Target, ribonuclease P protein component from an Anaerolineae bacterium: MQRARRIASAADFAIVRQQGRAYRDAGLVLLVRANGGDCTRFGFVTSKRLGGAVVRNRLRRLMREAARNSAAEMEPGFDVVAIATKAAVGLGYQEIRESFRSLSRKAGLMVDAS

Starting binder: GLIGLTLDEVLAALRELEEEARPGANEELLEALEKEFREHIAEAKRRGWSEDEVERVEDQWNRAIGMAYATVVLTAPPEDVDIEGN

Predicted complex (target, then binder):
């Protein structure tokens, strides 16, 4: 049960877009915004232009697993929107995970020790 | 910045391109930004810029391109985007 760990509404996504900061590498973009609350929430986004539904569903699943794998090591209180780029289409889980974690570190979301 | 566009300048250019809203224009914009980014970094390396100078430019471009990407994807018609946040 991690409802508090997921961005729940279109309005919340719009706020992250308008007020957040972007961090990018070849495979992913993270939008990050402090949410004033006590837990970090995630959203996962793919464009139809990345490929067919199987490709898009796979990328969202990989990003979700990377966030789940990293969540215990992350600062609370942020809304994080992960967006796959076209370069992500050929990547496997470990590449997606490393991209997610590297961008999270640049964003100041990773704690030093967990 | 010292070697190229500032974040503000990239964002201003992106706003000008968005004002020309045409079918497919957003994808063309993102592809053009990726190409310019790669060319700019390659040129800096050819001129012998230090790793620190290249990294600073990469950070500026990646933040600007990342914001452009997020804007295009998150303002696209709902049928063109899959969002999973439950």
């Amino acid at each position: 049960m991690q409802r508090a760990r997921r961005i729940a509404s279109a309005a919340d996504f719009a706020i992250v877009r308008q007020q957040g900061r972007a961090y990018r590498d070849a495979g992913l973009v993270l939008l990050v915004r402090a949410n004033g609350g006590d837990c970090t929430r995630f959203g996962f986004v793919t464009s139809k232009r990345l490929g067919g539904a199987v490709v898009r569903n796979r990328l969202r699943r990989l990003m979700r697993e990377a966030a789940r794998n990293s969540a215990a090591e992350m600062e609370p209180g942020f809304d994080v929107v992960a967006i796959a780029t076209k370069a992500a289409v050929g990547l496997g889980y470990q590449e997606i995970r490393e991209s997610f974690r590297s961008l999270s570190r640049k964003a100041g979301l990773m704690v030093d020790a967990s | 910045g010292l070697i190229g566009l500032t974040l503000d300048e990239v964002l201003a250019a992106l706003r000008e391109l968005e004002e020309e809203a045409r079918p497919g224009a957003n994808e063309e914009l993102l592809e053009a930004l990726e190409k310019e980014f790669r060319e700019h970094i390659a040129e800096a390396k050819r001129r012998g810029w230090s790793e620190d100078e290249v990294e600073r430019v990469e950070d500026q471009w990646n933040r600007a391109i990342g914001m452009a990407y997020a804007t295009v994807v998150l303002t696209a018609p709902p049928e063109d985007v899959d969002i999973e946040g439950n």

All structures and outcomes here are computed by a structure prediction model rather than measured, and real binding may differ.

## Trial 1

Problem: Binder strand residue E84 pairs its backbone with target F44 and forms salt bridges with target R60 and R64. What does E84W do?

Solution: The swap is predicted to be deleterious, and no reliable pose emerges. Tryptophan probably fails because it cannot balance the arginines' positive charge.

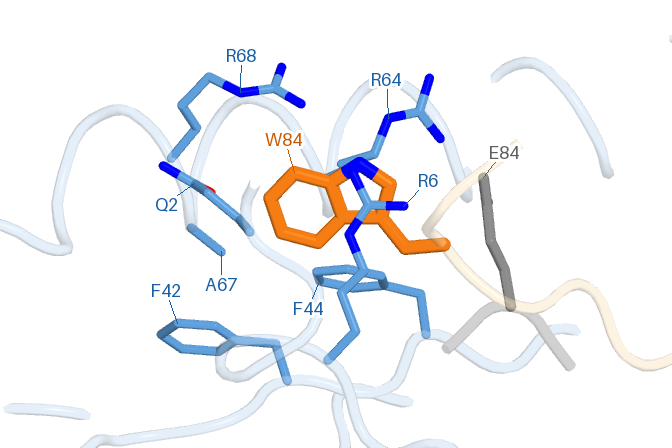
E84W overlaid on the baseline pose near target F44 and R64, with the old side chain gray, the new one orange and target residues blue. In every panel, a dashed line is a polar contact in that particular model; only those that persist from model to model count as bonds in the text.

## Trial 2

Problem: D82, on the same strand, hydrogen-bonds to target T46 and forms salt bridges with target R56 and R60. How does D82W fare?

Solution: It is inferior by the score, with an uncertain placement. Lost charge pairing is again a likely cause, perhaps compounded by bulk.

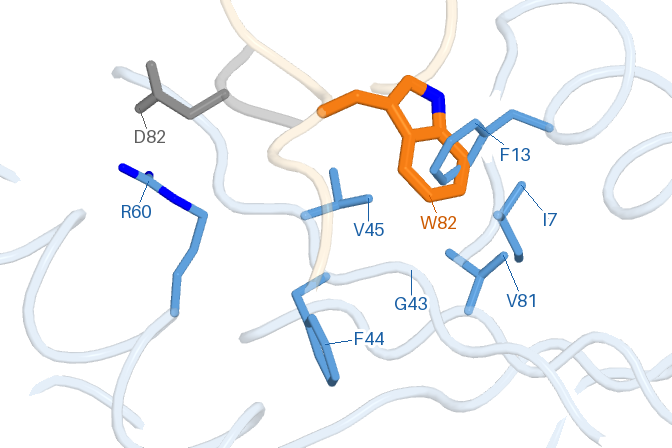
D82W overlaid on the baseline pose near target F44, V45 and R60.

## Trial 3

Problem: Binder loop residue D80 makes a backbone-to-backbone hydrogen bond with target K48. What follows from D80P?

Solution: The change is computed to be strongly unfavorable, leaving no dependable pose. Proline lacks an amide hydrogen and restricts the backbone, either of which could disrupt this pairing.

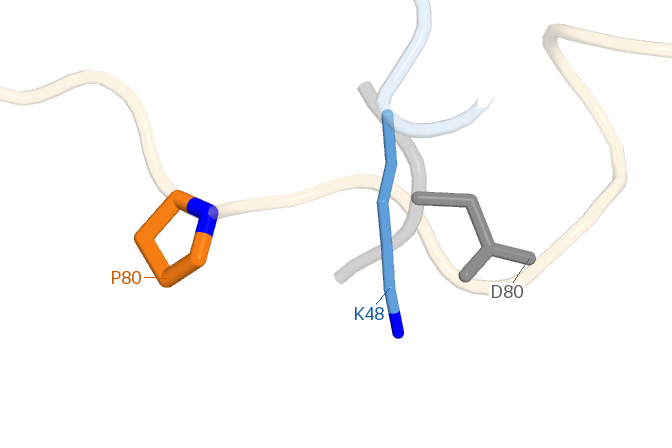
D80P overlaid on the baseline pose beside target K48.

## Trial 4

Problem: F37, in the binder's second helix, has no consistent target contact. Does F37M matter?

Solution: The variant is superior by the score and becomes the baseline. M37 only grazes target R24, too little to explain the gain.

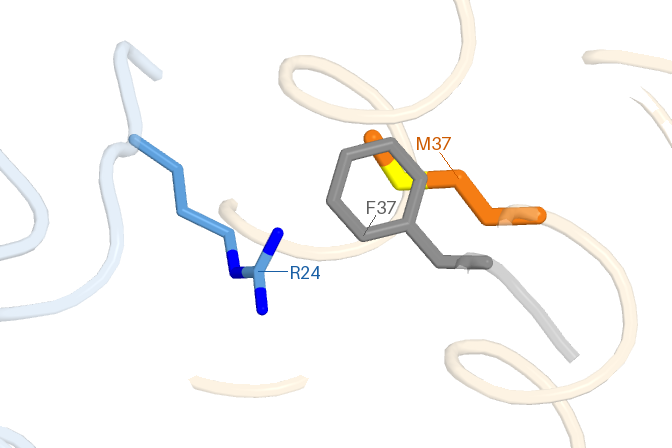
F37M beside target R24.

## Trial 5

Problem: Binder strand residue I83 rests against target F13 and V45. What is the effect of I83L?

Solution: It is predicted to be neutral, so the baseline keeps isoleucine. Leucine touches the same residues, suggesting that this hydrophobic patch accepts either shape.

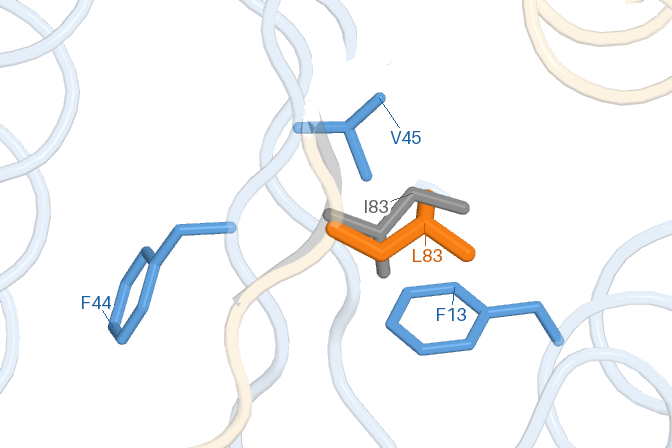
I83L with target F13, F44 and V45.

## Trial 6

Problem: N62, in the binder's third helix, hydrogen-bonds to target R24. How does N62W compare?

Solution: It is far inferior by the score and cannot be placed with confidence. Tryptophan removes the polar amide, and its large ring may crowd R24.

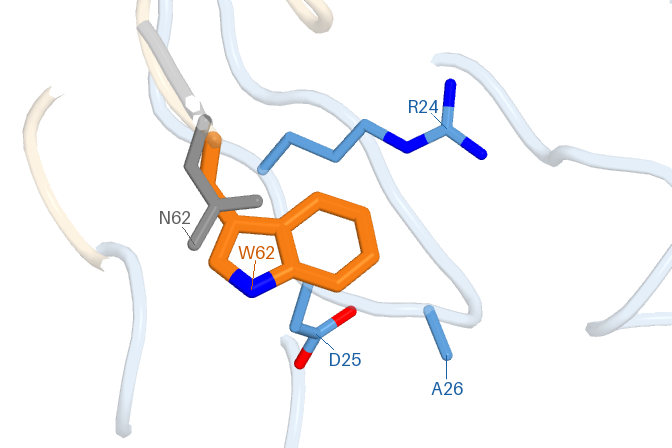
N62W near target R24, D25 and A26.

## Trial 7

Problem: Binder strand residue V81 lightly brushes target V45, T46, S47 and K48. What happens with V81A?

Solution: The swap is computed to be unfavorable. Alanine no longer reaches V45, although binder E84 gains packing against target R60. Valine's branched side chain favors strands, so it may help hold this segment in shape.

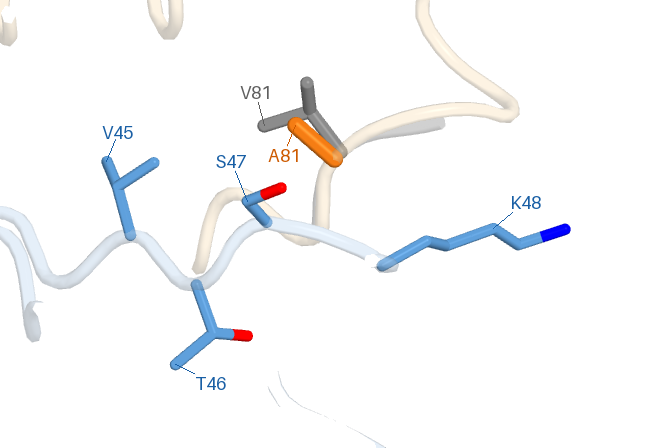
V81A alongside target V45, T46, S47 and K48.

## Trial 8

Problem: G66, in the binder's third helix, makes only glancing contact with target A22, R24 and V29. What does G66W bring?

Solution: A strongly deleterious effect is predicted, with no trustworthy pose. The helix probably lies too close to the target's sheet here to admit a large side chain.

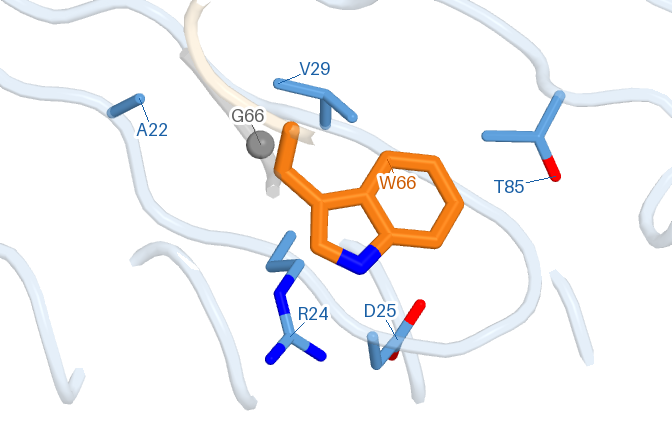
G66W near target A22, R24 and V29.

## Trial 9

Problem: The binder's third-helix A70 sits against target L31, and its strand residue I83 against target F13 and V45. How does A70Y/I83D fare?

Solution: The pair is computed to be highly unfavorable, and the pose becomes uncertain. Tyrosine may overfill a tight space, and aspartate may bury a charge in a hydrophobic patch, but their effects cannot be separated.

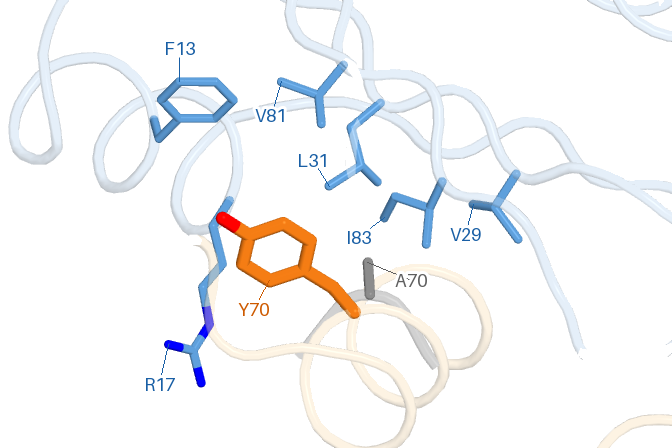
A70Y with target F13, V29, L31 and I83.

## Trial 10

Problem: I65, in the binder's third helix, leans on target R24. What comes of I65T?

Solution: It is predicted to be beneficial and is carried forward. T65 hydrogen-bonds to R24 through its backbone, while binder N62 loses its bond to R24, which thus seems dispensable. Elsewhere, binder R22 gains hydrogen bonds with target R17 and Q18. The smaller, polar threonine may let the helices settle differently against the target.

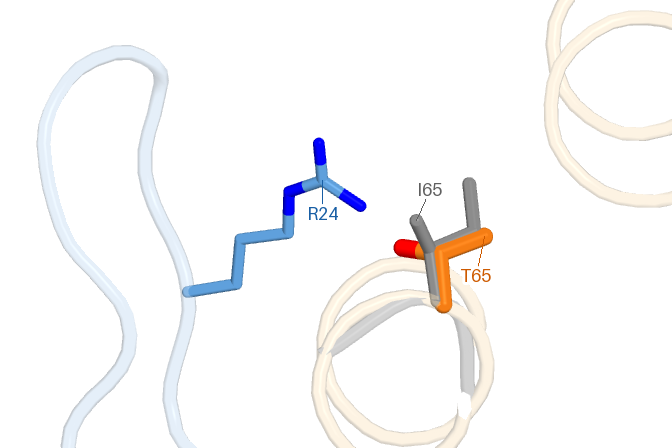
I65T beside target R24.

## Trial 11

Problem: Binder D82 still bonds to target T46 and pairs with the charges of target R56 and R60. What does D82L do?

Solution: By the score, the variant is inferior. Leucine keeps the backbone bond to T46 and contact with R60, but loses the other T46 hydrogen bond and both salt bridges. Together with D82W, this suggests that hydrophobic bulk cannot replace the carboxylate.

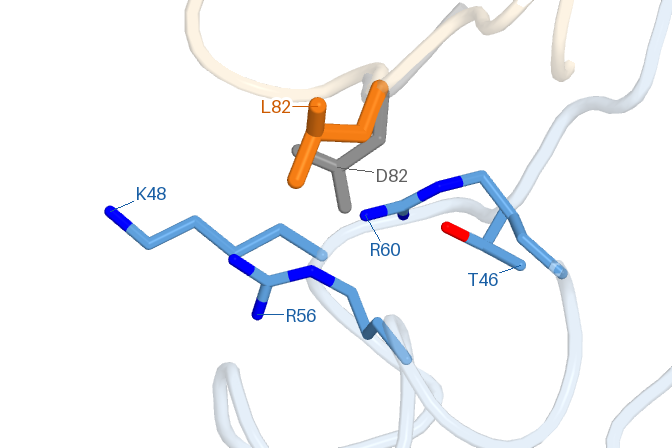
D82L with target T46, R56 and R60.

## Trial 12

Problem: L74, in the binder's third helix, nestles against target R17, V45 and I83. What is the result of L74A?

Solution: The swap is predicted to be severely deleterious, and no reliable pose remains. A methyl group probably leaves a gap where leucine anchors the helix.

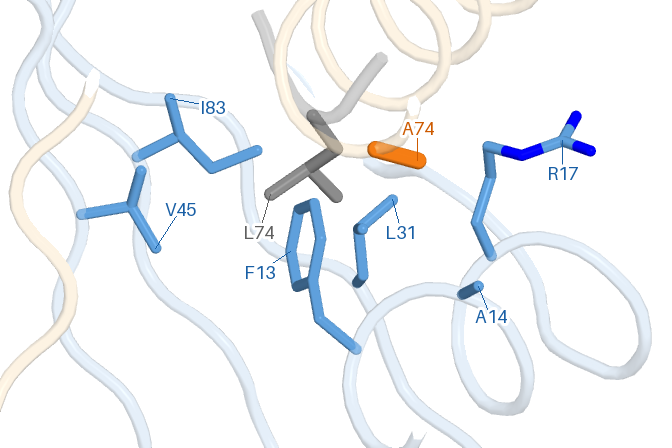
L74A among target R17, V45 and I83.

## Trial 13

Problem: A44, in the binder's second helix, has no lasting target contact, while binder I83 touches target F13 and V45. How does A44I/I83L compare?

Solution: The pair is computed to be favorable and forms the new baseline. I44 stays off the interface, and L83 additionally reaches target A10. Binder T71 gains packing and a hydrogen bond with target R17, while binder T75 loses R17 and binder L74 loses target I83. I83L alone is neutral on an earlier baseline, so A44I may contribute through the binder's fold, but neither swap is isolated here.

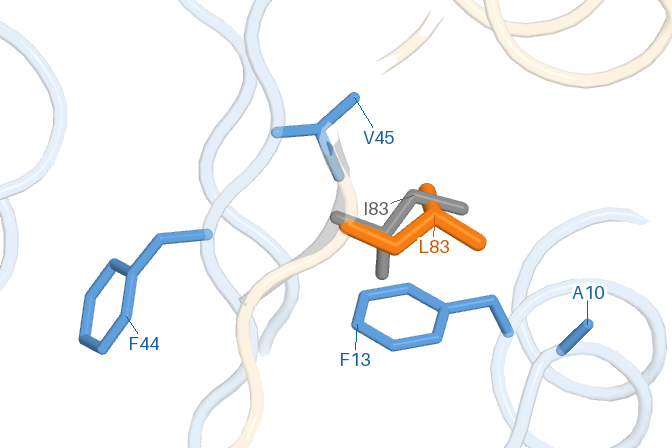
I83L with target A10, F13 and V45.

## Trial 14

Problem: Binder T65 hydrogen-bonds through its backbone to target R24. What happens when T65I restores the starting residue?

Solution: The reversal is far inferior by the score. Isoleucine rests on R24 again, binder N62 regains its bond to R24, and binder M67 contacts target L31. However, the backbone bond at 65 disappears, as do binder R22's bonds with target R17 and Q18. This mirrors trial 10 and supports the idea that threonine permits a better seating of the binder.

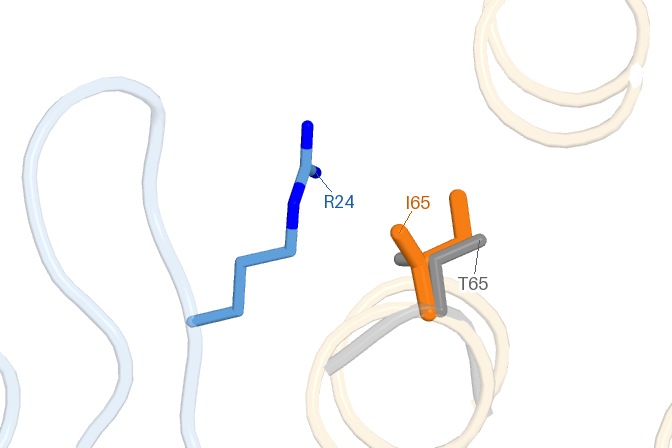
T65I beside target R24.

## Trial 15

Problem: Binder A70 lies against target L31. What is the effect of A70E?

Solution: It is computed to be very unfavorable, with no convincing pose. Glutamate brings length and charge to a hydrophobic spot. Limited room would fit both this result and the A70Y double swap.

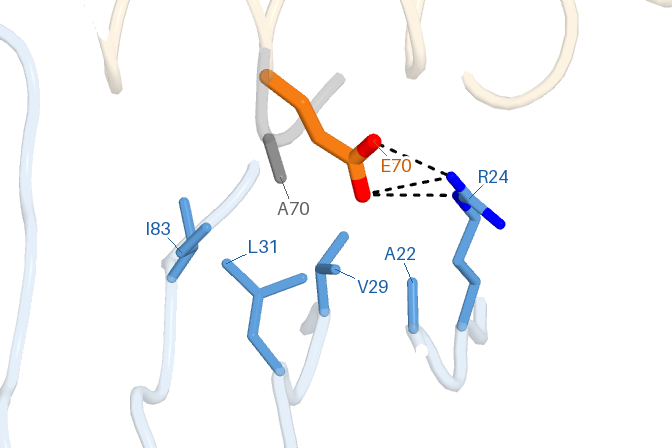
A70E near target V29, L31 and I83.

## Trial 16

Problem: P23, in the binder's first helix, just brushes target R17. Does P23A change anything?

Solution: The swap is predicted to be beneficial and joins the baseline. A23 has no consistent target contact, so the interface offers no explanation. Alanine may simply suit the helix better than proline.

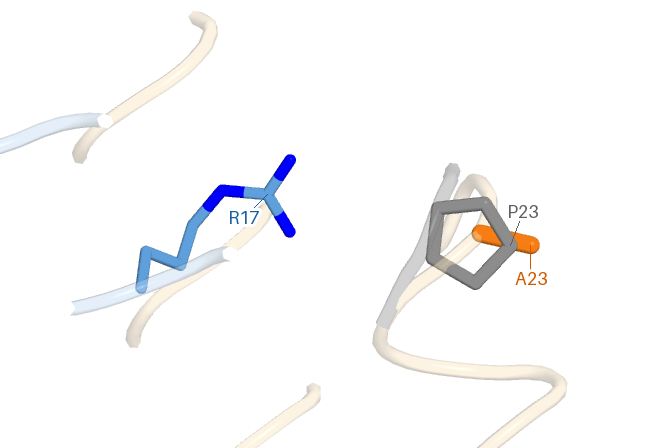
P23A near target R17.

## Trial 17

Problem: In the binder's third helix, Y69 covers target V29, I83, A84 and T85 and hydrogen-bonds to the backbone of A84. Binder T71 touches and hydrogen-bonds to target R17. How does Y69E/T71N fare?

Solution: The pair is predicted to be strongly deleterious. E69 gains a salt bridge with target R24 but loses target I83 and A84, while N71 keeps a hydrogen bond to R17 without the packing. Binder T65 loses its bond to R24, although binder L74 and T75 regain target I83 and R17, respectively. The new salt bridge probably cannot make up for the lost contacts, but neither swap can be blamed alone.

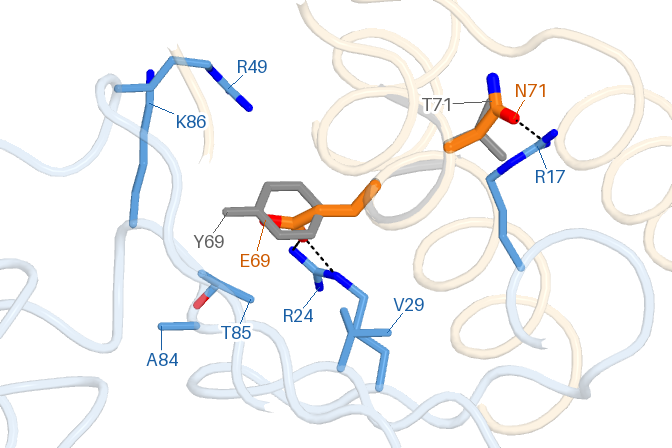
Y69E/T71N with target R17, R24, V29, A84 and T85.

## What the target wants

The best design carries P23A/F37M/A44I/I65T/I83L. It is far superior to the start by the score, and its interface is predicted with confidence.

Final binder: GLIGLTLDEVLAALRELEEEARAGANEELLEALEKEMREHIAEIKRRGWSEDEVERVEDQWNRATGMAYATVVLTAPPEDVDLEGN

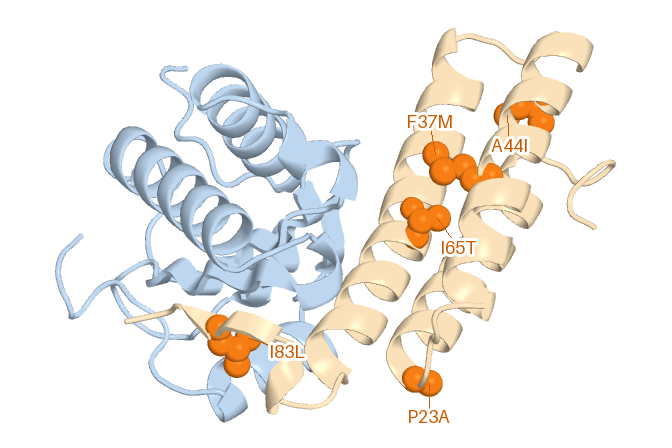
The final complex, with the target pale blue, the binder pale orange and side chains that differ from the start as orange spheres.

The predictions favor a binder whose residues 80 to 84 pair their backbone with target K48, T46 and F44. Acidic side chains at binder 82 and 84 meet target R56, R60 and R64. Valine is preferred to alanine at 81, and leucine or isoleucine at 83 covers target F13 and V45.

On the binder's third helix, they favor small residues at 66 and 70, and leucine at 74 against target R17 and V45. Threonine at 65 accompanies a backbone bond to target R24 and binder R22's bonds around target R17. Binder Y69 and T71, tested only together, appear worth keeping for their mix of packing and hydrogen bonding. At or beyond the interface's edge, binder A23 and M37 are favored, as is I44 in combination with L83.

The predictions argue against proline at binder 80, hydrophobic replacements for the strand's acids, tryptophan at 62 or 66, isoleucine at 65 and alanine at 74. Although the target is rich in arginine, they also disfavor glutamate at 70, where the binder faces a hydrophobic surface.